The target is a nuclear transport factor 2 family protein from Pseudomonadota.

Target sequence: MNEAEIRAFAVDWYRKLDLHVDVAQLFPMLVSSGLEFALPEGALTTREAFAAWYAGGSVDSRAFPGVINIFFDEVHTVTHVDVSGPAERRLVNVVVNWQARRWYPPAPHSQWIGFDAFQRWEMVGDATTGGPVIARYVVDELRPMPGSPPL

Starting nanobody, numbered sequentially along the chain: EVQLVESGGGLVQAGDSLRLSCTASGRDLSYLTVAWFRQAPGKEREFVSVIRQFYGYTDYADSVRGRFSISADSAKNTVYLQMNSLKPEDTAVYYCAVIRLSDAAFYTPPQYYTHWGQGTQVTVSS

Here is the predicted structure of the unmutated complex.
Amino acid sequence: MNEAEIRAFAVDWYRKLDLHVDVAQLFPMLVSSGLEFALPEGALTTREAFAAWYAGGSVDSRAFPGVINIFFDEVHTVTHVDVSGPAERRLVNVVVNWQARRWYPPAPHSQWIGFDAFQRWEMVGDATTGGPVIARYVVDELRPMPGSPPL
Amino acid sequence: EVQLVESGGGLVQAGDSLRLSCTASGRDLSYLTVAWFRQAPGKEREFVSVIRQFYGYTDYADSVRGRFSISADSAKNTVYLQMNSLKPEDTAVYYCAVIRLSDAAFYTPPQYYTHWGQGTQVTVSS
Repeated sequence: MNEAEIRAFAVDWYRKLDLHVDVAQLFPMLVSSGLEFALPEGALTTREAFAAWYAGGSVDSRAFPGVINIFFDEVHTVTHVDVSGPAERRLVNVVVNWQARRWYPPAPHSQWIGFDAFQRWEMVGDATTGGPVIARYVVDELRPMPGSPPL
Repeated sequence: EVQLVESGGGLVQAGDSLRLSCTASGRDLSYLTVAWFRQAPGKEREFVSVIRQFYGYTDYADSVRGRFSISADSAKNTVYLQMNSLKPEDTAVYYCAVIRLSDAAFYTPPQYYTHWGQGTQVTVSS
């Protein structure tokens, strides 16, 4: 997979995240086994864990609602992509500006947040299609924009 | 590895206020689920309040809603529980506990919390 394919993949990934697409549309962009998301809030190592983080878990009066039900009007802008490493496992540095409105009921108001996210991905070819998929996704830093609430 | 230290407990009279602190080392509380639990003598440990700073989320047990307030100071890596209008039934050992946001965010009974402080005694006399 070449650098142009990886840049197109990154733009498409964030476009889908911004649209809050059904999680089934994200699964083809993820490796089928051995997945690792190292997020600041913790590691996600299965598609099921990713789906629960994304859209919410099973019914319980205290269940986490999923990030698509907390962060609204999301915009991710890819500002940097740098590709290295061997063809079979590409190392990708990604910088993305992330802005959203955060609202978790019963909060009386939504709140704008804005961050520059500094990330490292590892990308492999899908076993079936040969197209690029994410195997490892590491968020190294969320740097608040001026005026964003701190974390 | 995270370590949690509670402080601020004491003996007070009904109607008084106290502020408990939970200070962490080893991990940033901003990216954890942080909860207060309490345990009265002879009773099960019960949920009091929770904060998930990254999500801007707080919640409270019905028995304390409107009287207690949870907040955070990320610069000090500390979560606070402000307890107002204290009642004798609030007498308990108060514990702070944490779990990763990615793990506990969906189901957070006490047995799923991975690290606990030593507890701080709050005694409210009538």

All structures and changes in binding described here were computed, not measured.

## Design 1: R100->M

R100, in the binder's CDR3, only grazed target E41, G42 and A43. With R100->M in place, the binder was predicted to bind the target worse. No reliable pose emerged. Methionine has length but no charge, so a positive side chain near the acidic E41 may have mattered more than the light contact suggested.

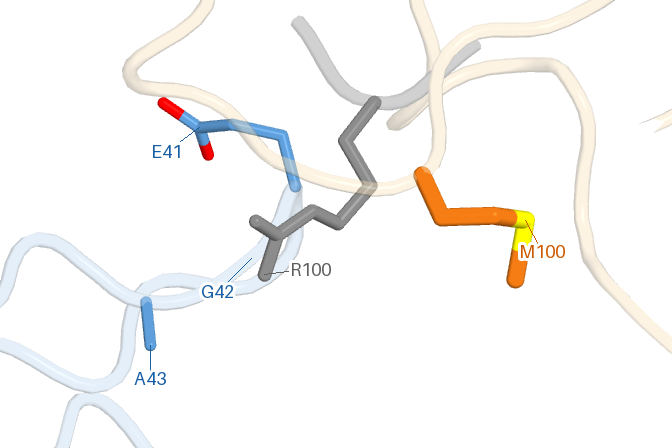
R100->M beside target E41, G42 and A43, with the old side chain gray, the new one orange and target residues blue. Throughout, dashed lines are the polar contacts of just the one model drawn; the text follows the consensus of the predictions, so the two can differ.

## Design 2: R100->G

The same arginine at the edge of target E41 to A43 lost its side chain altogether. As a result of R100->G, predicted affinity decreased, and the placement of the binder was again uncertain. Glycine also lacks the charge, and may additionally have loosened CDR3.

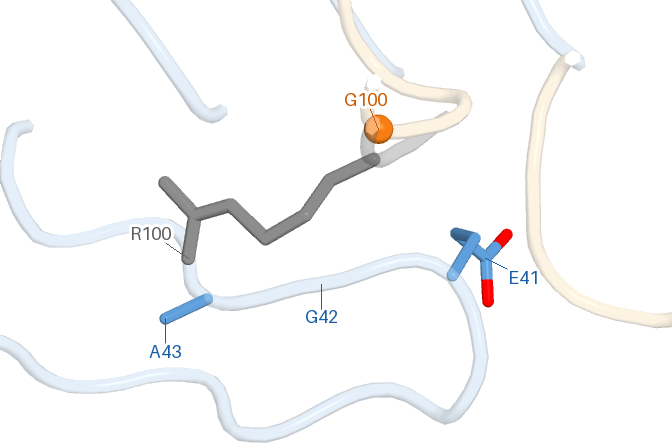
R100->G, laid onto the earlier pose, with target E41, G42 and A43.

## Design 3: Y57->S

Binder Y57, in CDR2, rested against target Y104. With Y57->S, modelled binding weakened. The complex had no dependable pose, probably because serine is too small to replace the contact between aromatic rings.

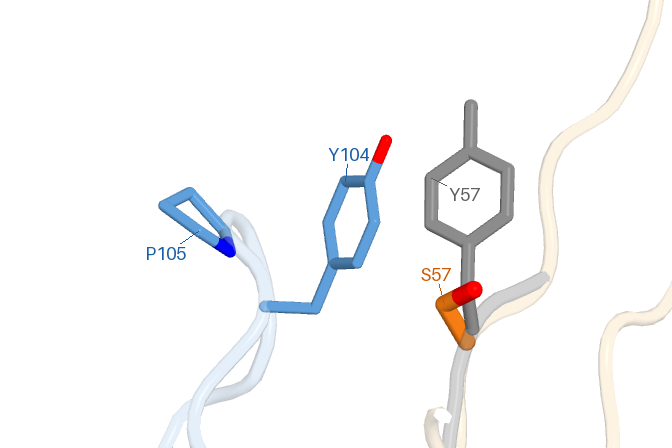
Y57->S, laid onto the earlier pose, with target Y104 and P105.

## Design 4: L101->K + S102->A

In CDR3, L101 lay against target E41 and S102 against G42. Both made backbone hydrogen bonds with E41, and the serine side chain also bonded to its backbone. With L101->K + S102->A in place, the binder was expected to bind better, and this design became the current lead.

K101 only brushed target E41 to A43, whereas A102 settled along E41 to L44 and made a backbone hydrogen bond with A43. In CDR2, R52 gained contact with target F64, and Y55 gained contact with E41 and a hydrogen bond to W53, while F54 left E41. Lysine may have complemented the glutamate, or alanine may have seated the loop better; neither substitution was tried alone.

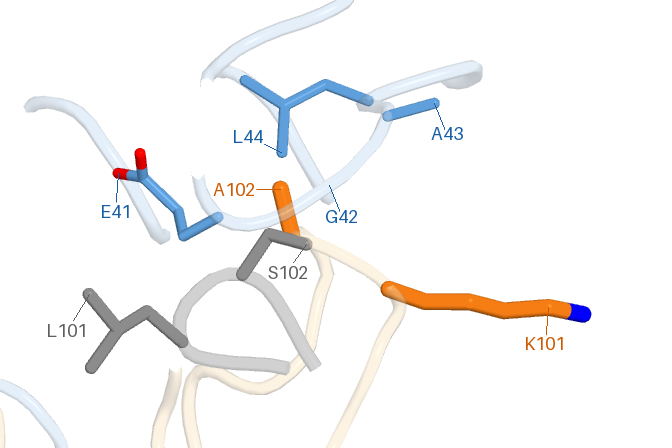
L101->K + S102->A beside target E41, G42, A43 and L44.

## Design 5: Y55->F + A102->V

Binder Y55 sat among target F64, V67, I70 and F71 and hydrogen-bonded to E41 and W53, while A102 lay along E41 to L44. As a result of Y55->F + A102->V, computed affinity fell sharply. No trustworthy pose remained. Phenylalanine lacks the hydrogen-bonding hydroxyl, and branched valine may have crowded the target backbone. Either could have been responsible.

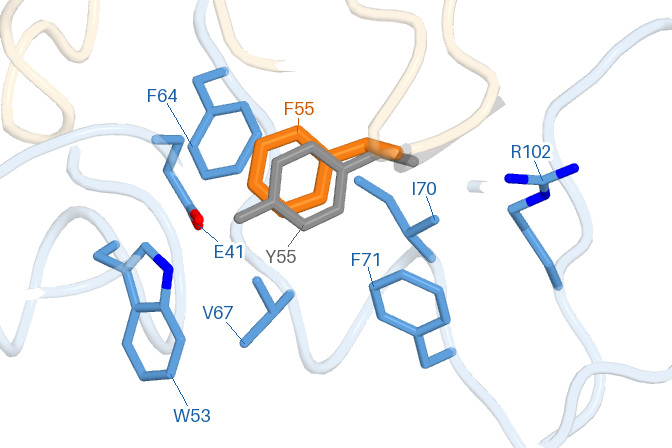
Y55->F among target E41, W53, F64, V67, I70, F71 and R102.

## Design 6: Y55->D + G56->D

Binder Y55 occupied the largely hydrophobic pocket around target F64 and F71, and its neighbor G56 just reached target R102. With Y55->D + G56->D, predicted binding weakened greatly, and the binder could not be placed reliably. Aspartate at 55 would bring a negative charge to nonpolar residues and E41, a likely penalty, though the effect of D56 could not be separated from it.

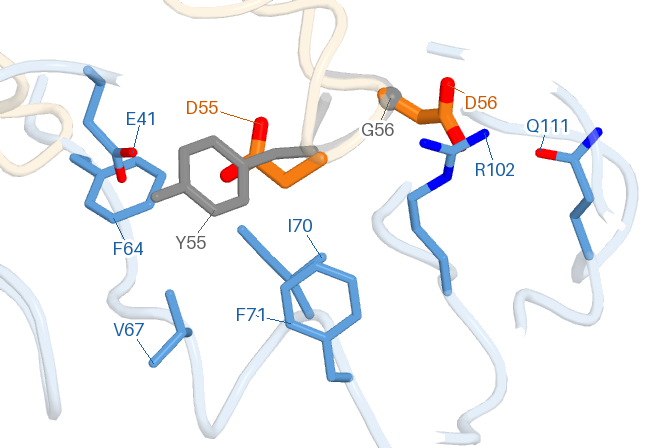
Y55->D + G56->D, laid onto the earlier pose, with target E41, F64, V67, I70, F71, R102 and Q111.

## Design 7: S30->A + R100->K

S30, in CDR1, touched target L151 and hydrogen-bonded to its backbone; R100 skimmed E41 to A43. With S30->A + R100->K in place, the binder was predicted to bind about as well as the current lead, which was retained.

A30 still touched L151, and K100 stayed at the same margin. Binder A102 shifted its backbone hydrogen bond from target A43 to E41, and D103 gained contact with L44. The serine's hydrogen bond seemed dispensable. Tolerance of lysine, unlike methionine or glycine, fitted a preference for positive charge at 100, although the lead had changed since those designs.

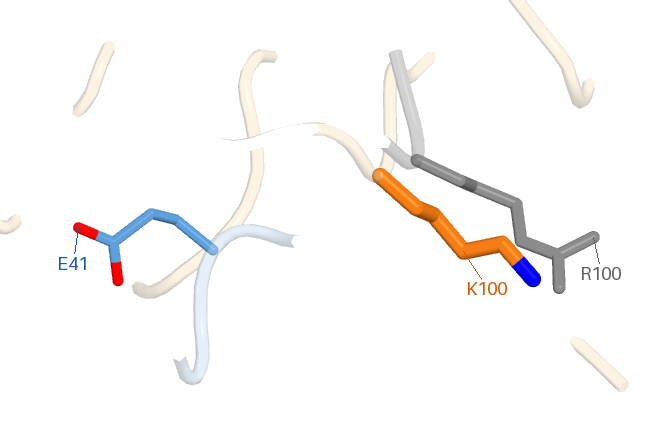
R100->K beside target E41.

## Design 8: F54->Y

Binder F54, in CDR2, nestled against target W98, F115, L142 and L151, with its backbone hydrogen-bonded to R102. As a result of F54->Y, modelled affinity dropped steeply. No convincing pose was found. The added hydroxyl probably had neither room nor a polar partner in this hydrophobic pocket.

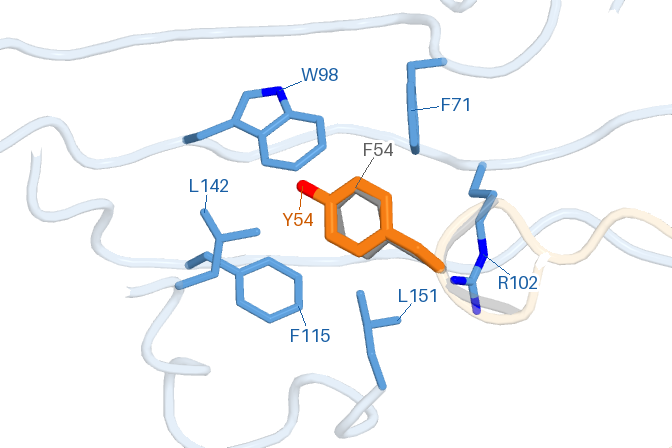
F54->Y, laid onto the earlier pose, with target F71, W98, R102, F115, L142 and L151.

## Design 9: F106->R

F106, in CDR3, lay against target G57, S58 and A63. With F106->R, predicted binding held steady, and the current lead stayed. R106 formed a salt bridge with target D60, while binder A102 lost its backbone hydrogen bond to A43. The charge pair may simply have compensated for the ring's packing.

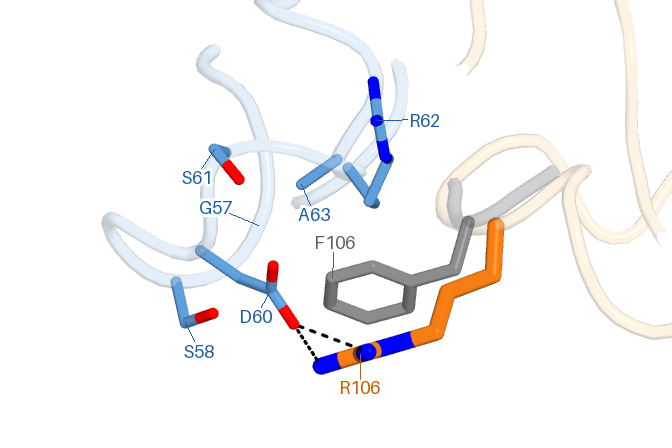
F106->R beside target G57, S58, D60, S61, R62 and A63.

## Design 10: Y31->F

Y31, in CDR1, contacted target P40 and L151. With Y31->F in place, the binder was expected to bind better, making this the current lead. F31 kept those contacts and added E41, although binder A102 lost its backbone hydrogen bond to A43. A plain ring likely suited the proline and leucine better than one carrying a hydroxyl.

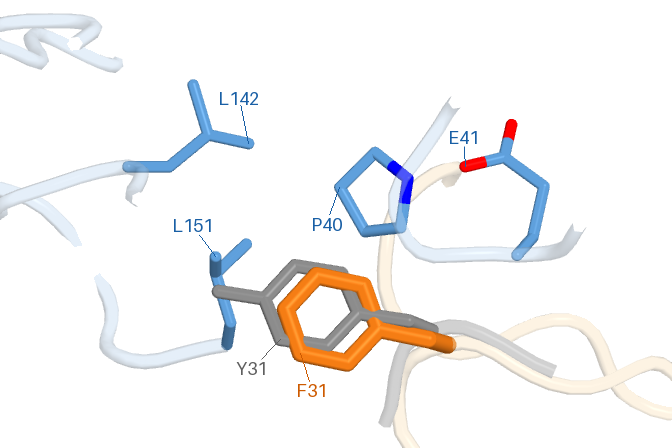
Y31->F beside target P40, E41, L142 and L151.

## Design 11: F31->L + Y55->S

Binder F31 rested on target P40, E41 and L151, and Y55 still filled its pocket, hydrogen-bonded to E41 and W53. As a result of F31->L + Y55->S, computed affinity decreased greatly, with no dependable pose. Both substitutions replaced rings with smaller side chains and probably cost packing, but this design could not apportion the loss.

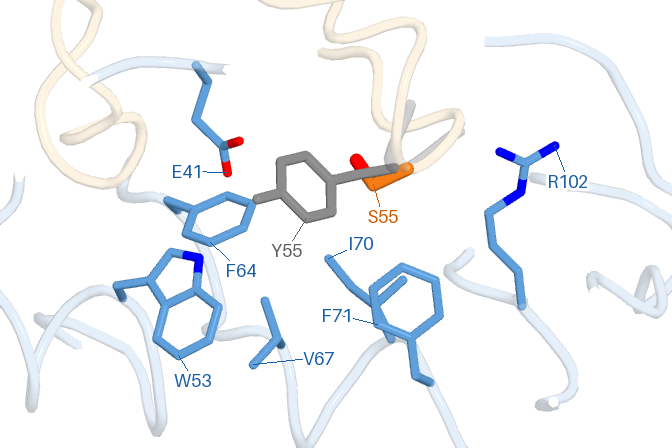
Y55->S, laid onto the earlier pose, with target E41, W53, F64, V67, I70, F71 and R102.

## Design 12: F54->G

The ring of binder F54 was lodged among target W98, F115, L142 and L151. With F54->G, modelled binding weakened severely, and the pose became uncertain. Glycine would leave that pocket empty and make CDR2 more flexible, both plausible causes.

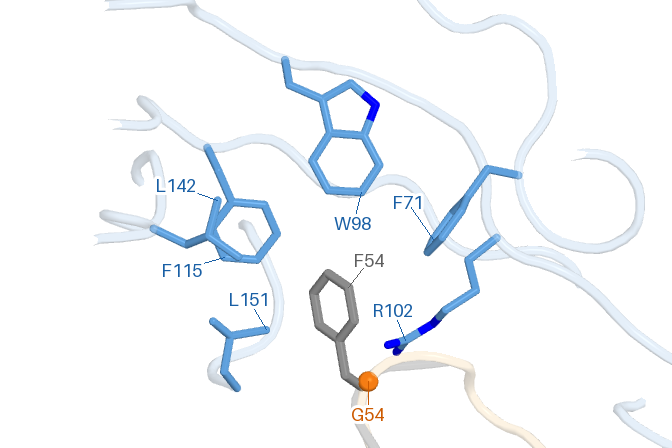
F54->G, laid onto the earlier pose, with target F71, W98, R102, F115, L142 and L151.

## Design 13: Y55->S

This time binder Y55, with its contacts to target E41, W53, F64, V67, I70 and F71, was changed alone. With Y55->S in place, the binder was predicted to bind far worse and had no reliable pose. This substitution was thus enough to account for design 11, leaving the effect of F31->L unknown. Serine keeps a hydroxyl but presumably could neither fill the pocket nor reach the tyrosine's partners.

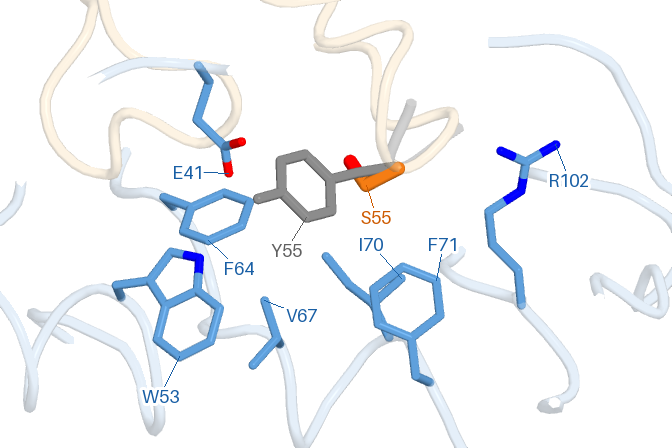
Y55->S alone, laid onto the earlier pose, with target E41, W53, F64, V67, I70, F71 and R102.

## Design 14: G56->N

Binder G56 made only glancing contact with target R102. As a result of G56->N, predicted affinity decreased. N56 pressed against R102, so the added contact did not explain the result. The CDR2 turn may have needed glycine's small size or backbone freedom.

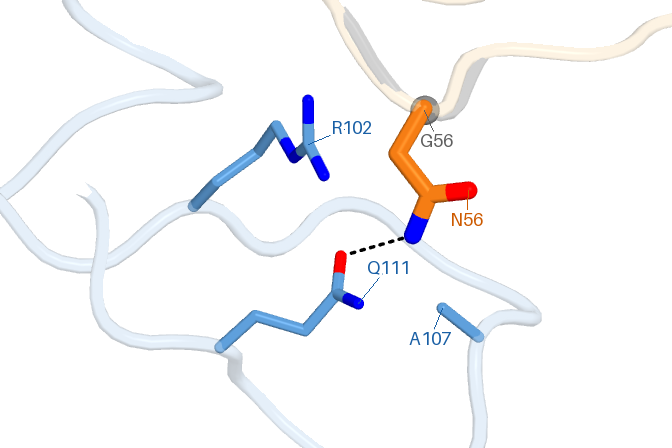
G56->N beside target R102, A107 and Q111.

## Design 15: F54->M

Binder F54 spanned target W98, F115, L142 and L151. With F54->M, computed binding weakened, though less than with tyrosine or glycine. M54 kept the backbone hydrogen bond to target R102 and the contacts with L142 and L151, but lost W98 and F115. A flexible nonpolar chain apparently replaced only part of the ring.

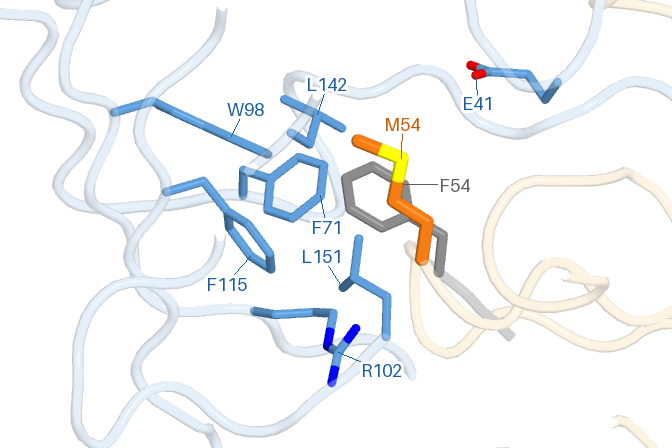
F54->M among target E41, F71, W98, R102, F115, L142 and L151.

## Design 16: Y107->D

Y107, in CDR3, covered target R62, A63 and F64. With Y107->D in place, the binder was expected to bind better, and this became the current lead.

D107 touched only R62, whose positive charge may have favored it, though no salt bridge appeared. Elsewhere, binder R100 gained a hydrogen bond to the backbone of target L39, Q53 reached L151, and F54 traded F115 for E41. Binder R52 lost contact with target F64, and Y57 with P65. The benefit may therefore have come partly from a reseating of the loops.

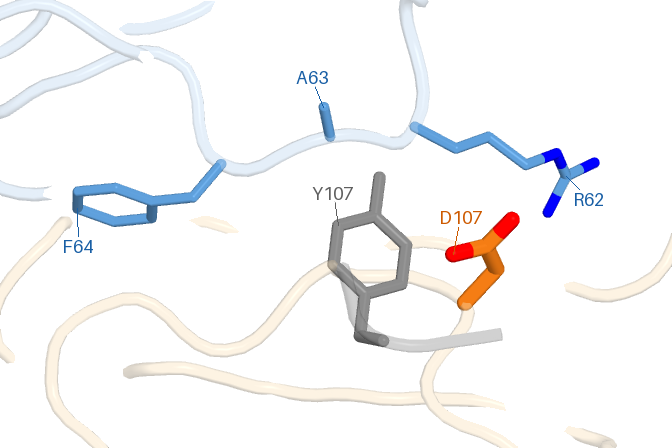
Y107->D beside target R62, A63 and F64.

## Design 17: D28->N

D28, in CDR1, had no consistent contact with the target. As a result of D28->N, modelled affinity increased, and the design became the current lead. N28 just reached target L151; binder F54 regained F115, and framework S74 met L151 as Q53 left it. L151 ends the modelled chain, so removing a negative charge near its terminal carboxylate may have helped. That benefit might not carry over to a longer target.

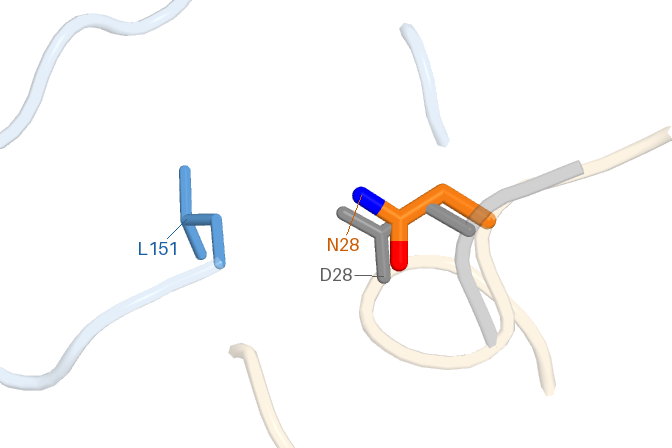
D28->N beside target L151.

## Design 18: D103->N

D103, in CDR3, leaned on target A52 and W53. With D103->N, predicted binding held steady, and the substitution was not carried forward. N103 contacted W53 and F64, while binder D59 lost its salt bridge with target R62. The charge at 103 appeared to matter little.

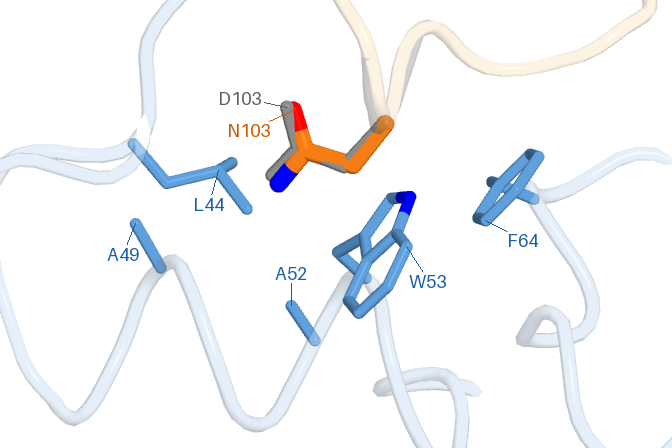
D103->N beside target L44, A49, A52, W53 and F64.

## The best design and what the target favors

Design 17 was the best overall, carrying D28->N + Y31->F + L101->K + S102->A + Y107->D. It had a confidently modelled interface and was predicted to bind far better than the starting nanobody.

Final sequence: EVQLVESGGGLVQAGDSLRLSCTASGRNLSFLTVAWFRQAPGKEREFVSVIRQFYGYTDYADSVRGRFSISADSAKNTVYLQMNSLKPEDTAVYYCAVIRKADAAFDTPPQYYTHWGQGTQVTVSS

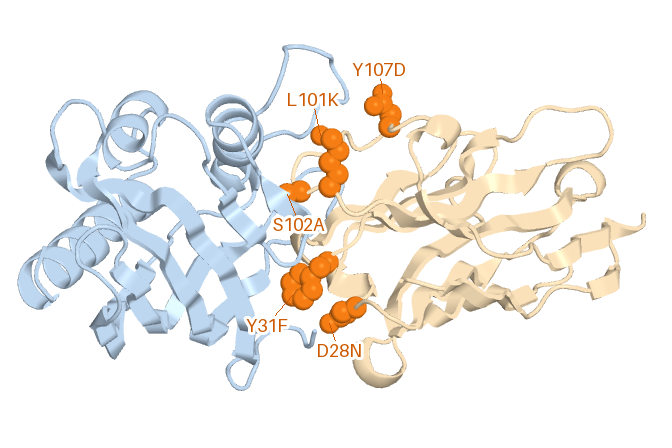
The final complex, with the target pale blue, the binder pale orange and side chains that differ from the start as orange spheres.

The predictions favored an interface anchored by CDR2. Binder position 54 needed phenylalanine against target W98, F115, L142 and L151. Position 55 needed tyrosine, with its ring among F64, V67, I70 and F71 and hydrogen bonds to E41 and W53. Glycine was preferred at 56, and tyrosine at 57 against target Y104.

Around this core, they favored a nonpolar ring at binder 31 against target P40 and L151, and neutral asparagine over aspartate at 28. In CDR3, they favored a positive side chain at 100, the K101 and A102 pair running along the backbone of target E41, and aspartate at 107 beside R62, despite its closeness to the like-charged D60. Binder positions 30, 103 and 106 each tolerated the substitution tried.

The predictions argued against shrinking the CDR2 aromatics, adding a hydroxyl at 54, enlarging 56 or removing the charge at 100. Every design that replaced Y55 was predicted to bind far worse, so that tyrosine and F54 were the residues most worth preserving.